# Reading a minibinder's interface, one mutation at a time

Our starting design is a 67-residue minibinder that lays two helices against a bacterial four helix bundle protein.

Target sequence: MEKPFDLEERTFLFAKECRIYIQKLPKTISNIEDGKQLVRSSGSVGANYIEANEKLGEKDLSFRLKIARKEAKESKYWLRLLQELNPELK

Starting binder: NDYRSVKQVFKDAAFVAFEYIVLLQVVIDVAENNKDLSPEELKAKQDREAEETFKILQKLKAAEDAQ

Folding the sequences together gives this model.
């Protein structure tokens, strides 16, 4: 059965996937520190998107959405660092 | 319940991060280019355009996974 598209639900799934990935990494100094950053940024994508949906029609809506996008870009950066420093994942 | 390898979990998360950069840009563009819409109309348009873009991104994902 086809599920409806739901971007808010997808932001939750993104945060979940990042946490699953981090749990599987060896606990090196960089994995721990970069993992903390990824946990924070990946959760913030959804949190800011949820807040933006409460502000539809308000003048700062675009700014709130751009914060969510910034957090997604930051999450991608932390994921890239983690991949580069854990080459068994390639 | 997730039985995927660590490699596949990472690839899925990295692709989703890319998806959000693209999808949030679509949602931002709709908000900036349609300031006269009611909140209901704006949300409907954002969801519609995000869904169309998501379908394109899923085809890209499927093509990449087939390599």

The binder's first helix supplies most of the interface. Its F10 rests against target Y21, L79 and Q83, its Y20 meets target L7, R10, T11 and F14, and its I21, L24 and I28 follow the target helix spanning L65 to K76. From the second helix, A50, E51 and F54 gather around target F5.

All structures and outcomes here are computed by a structure prediction model, not measured. Each mutant is made from, and compared with, the best design so far, which I call the template.

## 1. F54D

Introduce F54D and what you get is a large decline in predicted binding. On the second helix, F54 lies against target F5 and R10, while aspartate finds no lasting partner, even in the oppositely charged R10. The short side chain probably cannot replace the ring's broad packing surface.

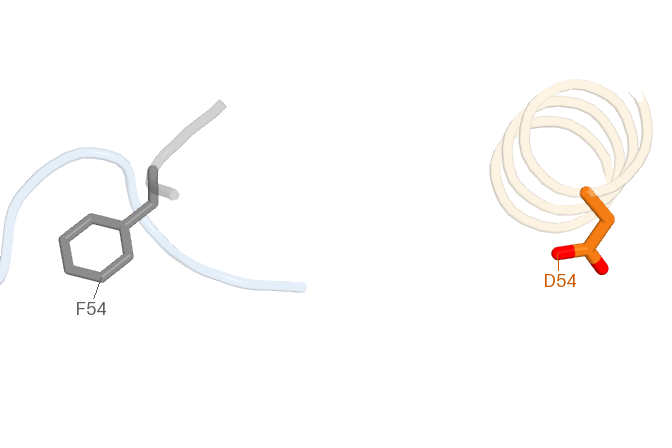
F54D, with the old binder laid onto the new pose, the old side chain gray and the new orange; target residues, otherwise blue, are too distant to be drawn. Only one of the repeated predictions is pictured each time, with dashes for its possible hydrogen bonds; the text follows the consensus of the predictions, so the two can differ.

## 2. F10M

The F10M variant is predicted to bind about as well as the template. Methionine keeps target Y21 and trades L79 and Q83 for L82, suggesting that a flexible hydrophobic chain can stand in for this first-helix ring. The template keeps F10.

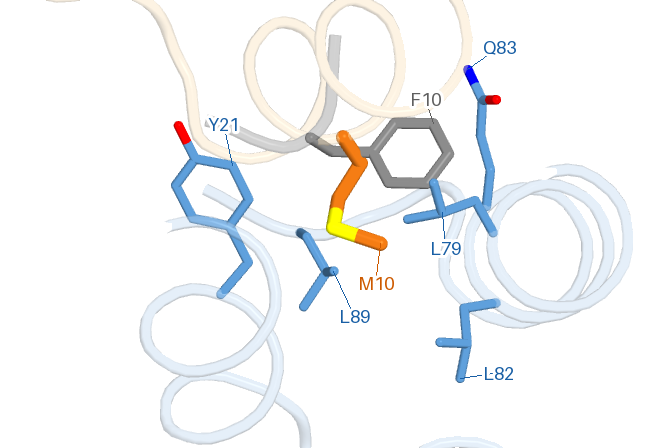
F10M beside target Y21, L79, L82, Q83 and L89.

## 3. V16G

V16G, compared with the template, is predicted to enhance affinity greatly. Valine on the first helix presses against target F14, whereas glycine only grazes it. Elsewhere, binder V6 gains target Y21 and binder V9 gains target I20.

Glycine usually destabilizes a helix, but removing bulk here may let this one settle better against the target. G16 joins the template.

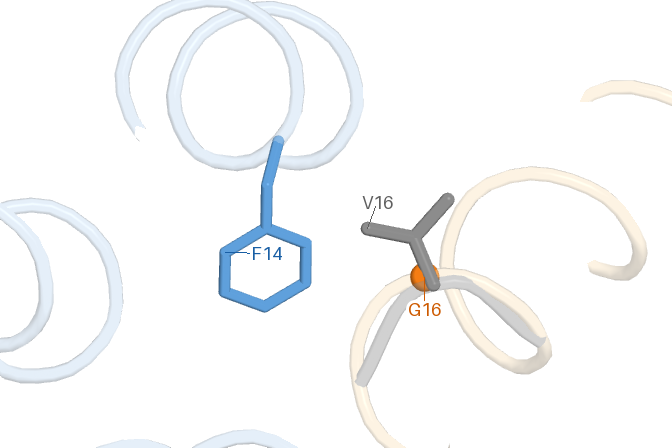
V16G beside target F14.

## 4. Q46I

Binding-wise, the Q46I variant is essentially unchanged in the prediction. Glutamine on the second helix skims target L56 and L65, and isoleucine skims Y49 and L56. Neither seems buried enough for hydrophobicity to matter, and Q46 stays.

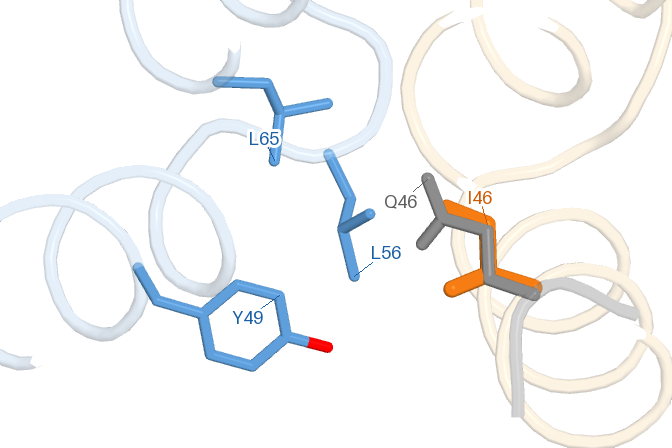
Q46I near target Y49, L56 and L65.

## 5. L24H

I'd call L24H a heavy loser for predicted binding. Leucine on the first helix sits against target A68 and R69. The model cannot place the mutant reliably, so there are no new contacts to interpret. A rigid, polar ring may fit poorly in this template, but that is conjecture.

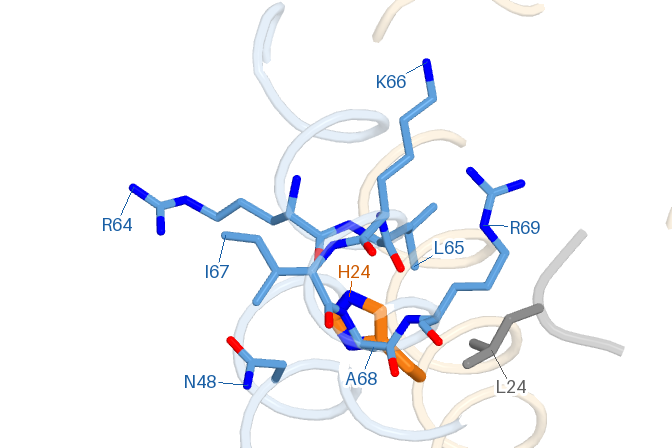
L24H laid onto the earlier design's pose, with target residues including L65, A68 and R69.

## 6. F54Y

Introduce F54Y and you get no real shift in computed binding. Tyrosine retains the packing against target F5 and R10 and adds a hydrogen bond to R10. Alongside F54D, this suggests that the ring matters more than an extra polar contact. F54 stays.

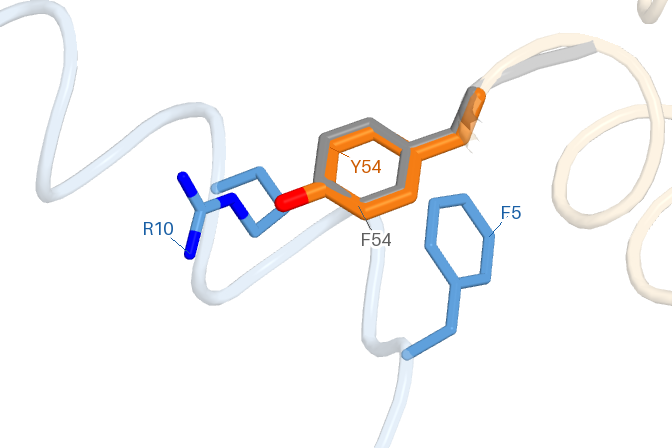
F54Y beside target F5 and R10.

## 7. A14V

The A14V variant is a weaker predicted binder than the template. Alanine hardly reaches target L79, while valine packs against it. However, binder R4, V6 and A13 lose contacts with target K24, Y21 and E17, respectively. The extra bulk may nudge this end of the first helix out of position.

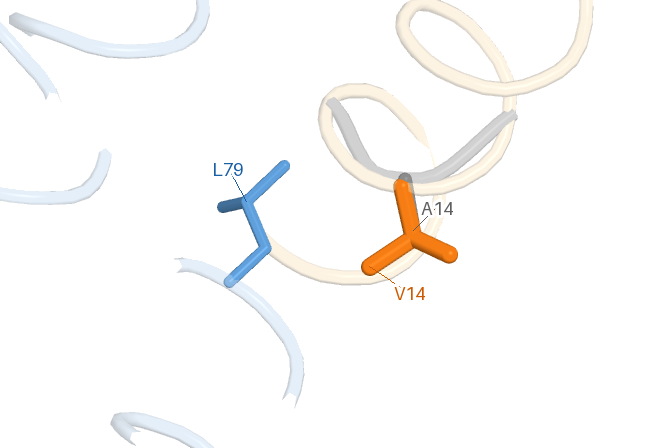
A14V beside target L79.

## 8. Y20R

Y20R, compared with the template, is predicted to reduce affinity sharply. Midway along the first helix, tyrosine touches target L7, R10, T11 and V45 and hydrogen-bonds to the backbone of L7 and T11.

Arginine bonds to the backbone of target R10 and reaches F14, but gives up L7 and V45. It also puts a positive charge beside R10, so repulsion probably contributes to the loss.

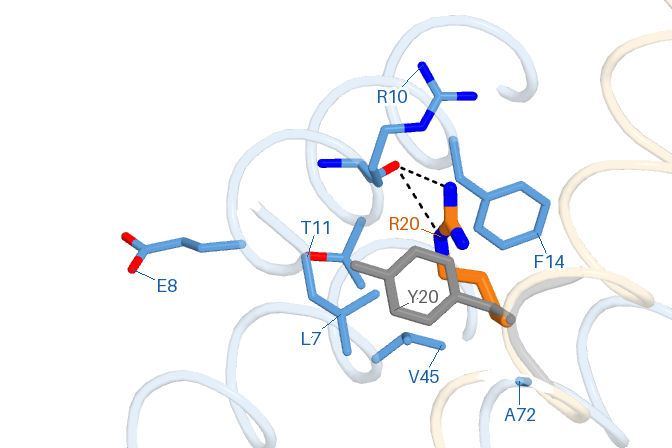
Y20R among target residues including L7, R10, T11, F14 and V45.

## 9. Y20M

Binding-wise, the Y20M variant is improved in the model. Methionine surrenders tyrosine's backbone hydrogen bonds and its contact with target L7, but keeps R10, T11 and V45 and adds F14. Binder L23 also picks up target F5.

A flexible, uncharged side chain seems to suit this largely hydrophobic patch better than tyrosine or arginine. M20 joins G16 in the template.

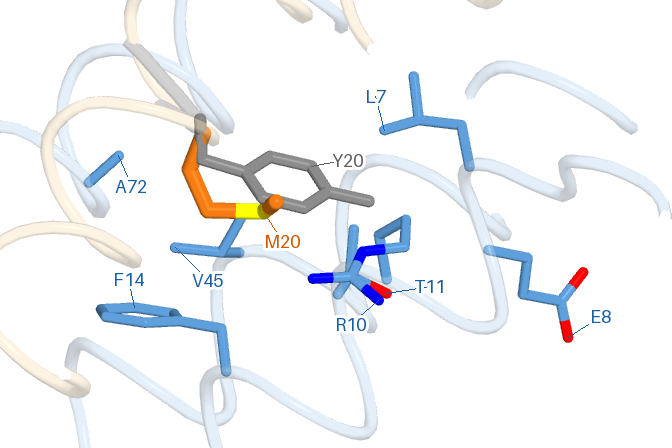
Y20M among target residues including L7, R10, T11, F14 and V45.

## 10. L24I

I'd call L24I neutral for predicted binding. Both isomers rest against target A68 and R69, so moving the side chain's branch point appears to matter little. The template keeps leucine.

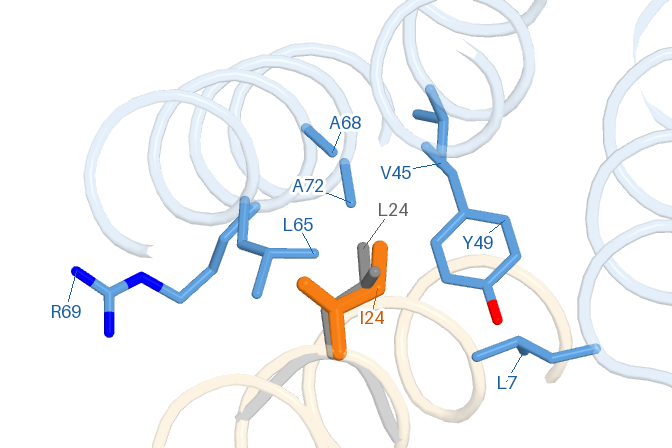
L24I with target residues including Y49, L65, A68 and R69.

## 11. L23F

Introduce L23F and expected binding hardly moves. Leucine on the first helix already covers target F5 and L7, and phenylalanine extends that to R10. The smaller hydrophobic residue is apparently sufficient, and L23 stays.

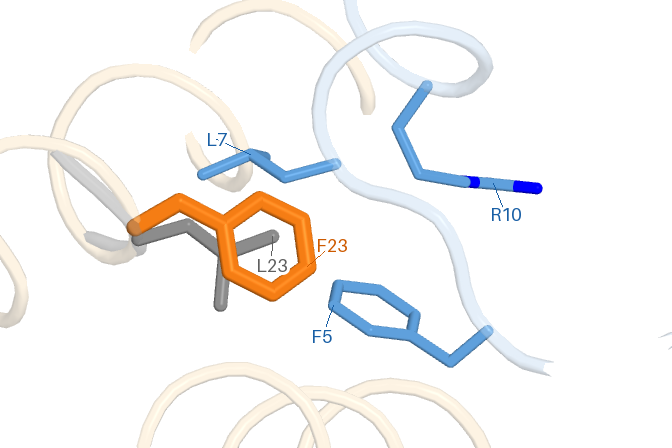
L23F beside target F5, L7 and R10.

## 12. L24H with M20

The L24H variant of the current template is about level with it in predicted binding. Histidine keeps leucine's contacts with target A68 and R69 and adds L7, while binder K43 gains hydrogen bonds to target Y49 and N53.

The same mutation is very costly in mutant 5, whose template differs only at position 20, one helical turn away. Perhaps methionine leaves histidine room that tyrosine does not. L24 stays.

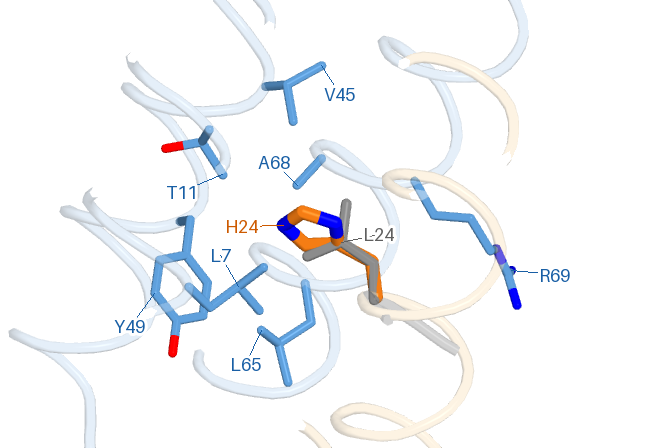
L24H with target residues including L7, Y49, A68 and R69.

## 13. E32Q

E32Q, compared with the template, is predicted to preserve affinity. Near the end of the first helix, glutamate touches target S62 and forms a salt bridge with K66, while glutamine only brushes both. Water may compete for these charges, leaving the bridge little net value. E32 stays.

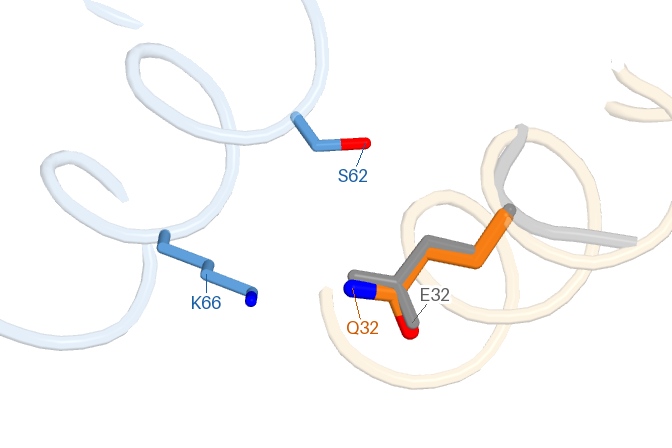
E32Q near target S62 and K66.

## 14. I21E

Binding-wise, the I21E variant is modelled as about the same. Isoleucine lies against target A72, K73 and K76. Glutamate keeps the first two contacts and forms a salt bridge with K76, which may offset the loss of hydrophobic surface. I21 stays.

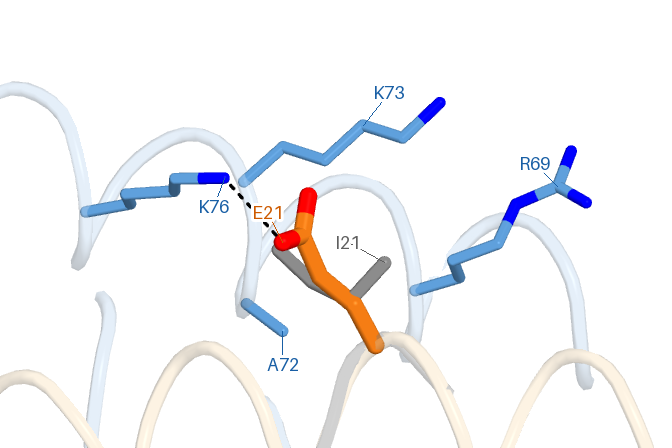
I21E beside target R69, A72, K73 and K76.

## 15. I28Q

I'd call I28Q a draw for predicted binding. Glutamine retains isoleucine's contacts with target L65 and K66 but loses R69. Binder Q25 now packs against that arginine, possibly compensating. I28 stays.

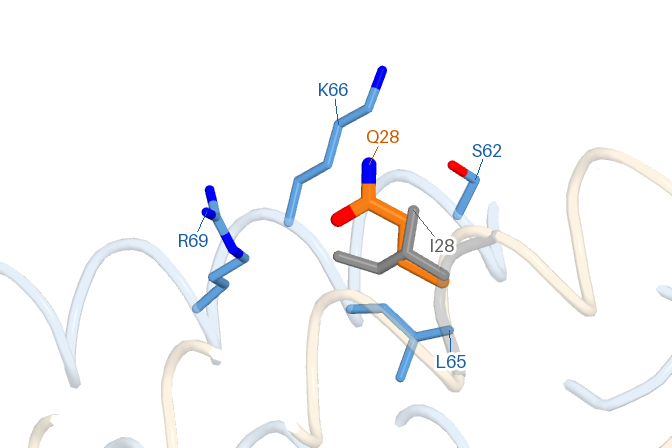
I28Q beside target S62, L65, K66 and R69.

## 16. Y3H

Introduce Y3H and you get no appreciable shift in predicted binding. This position sits in the binder's opening loop, where neither ring makes persistent contact with the target, which probably explains the indifference. Y3 stays.

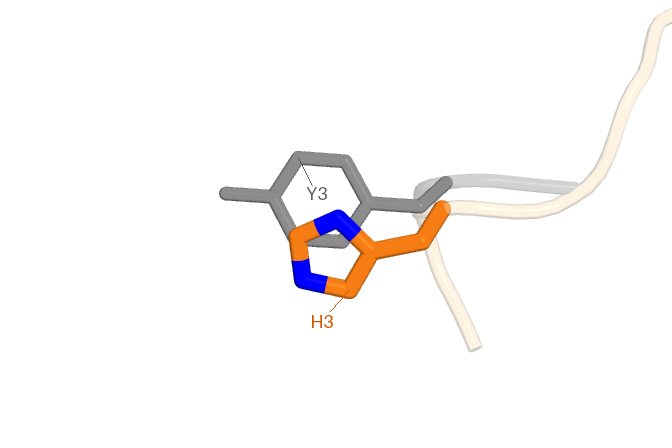
Y3H, with no target residue close enough to be drawn.

## What this target wants from a binder

The best design overall carries V16G and Y20M. Its interface is confidently modelled, and it is predicted to bind far better than the start.

Final binder: NDYRSVKQVFKDAAFGAFEMIVLLQVVIDVAENNKDLSPEELKAKQDREAEETFKILQKLKAAEDAQ

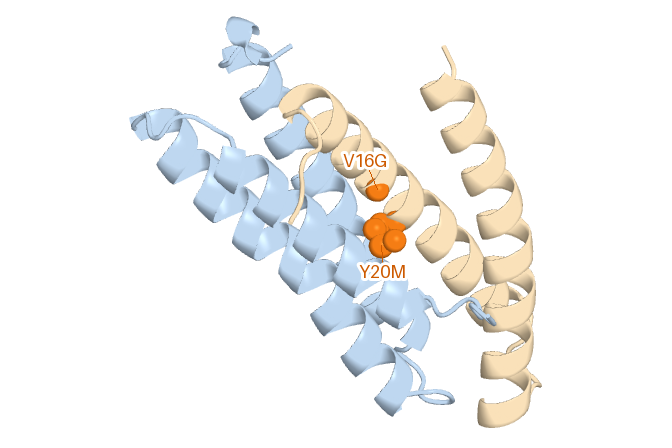
The whole final complex, with the target pale blue, the binder pale orange and side chains that differ from the start as orange spheres.

The predictions favor a long, closely fitting binder helix with a mostly hydrophobic face, built around positions 10, 20, 21, 23, 24 and 28. Small residues appear to help it sit: glycine at 16, opposite target F14, and alanine at 14, opposite target L79. Binder position 20 does best with flexible, uncharged methionine, while 54 on the second helix favors an aromatic ring against target F5 and R10.

Elsewhere the binder has latitude. Taken singly, methionine at 10, glutamate at 21, phenylalanine at 23, isoleucine at 24 and glutamine at 28 or 32 all leave predicted binding about the same, and an added hydrogen bond or salt bridge is no guarantee of a gain.

The predictions argue against valine at binder positions 14 and 16, arginine at 20 and aspartate at 54. Histidine at 24 depends on its neighbor: it is tolerated beside M20 and strongly disfavored beside Y20.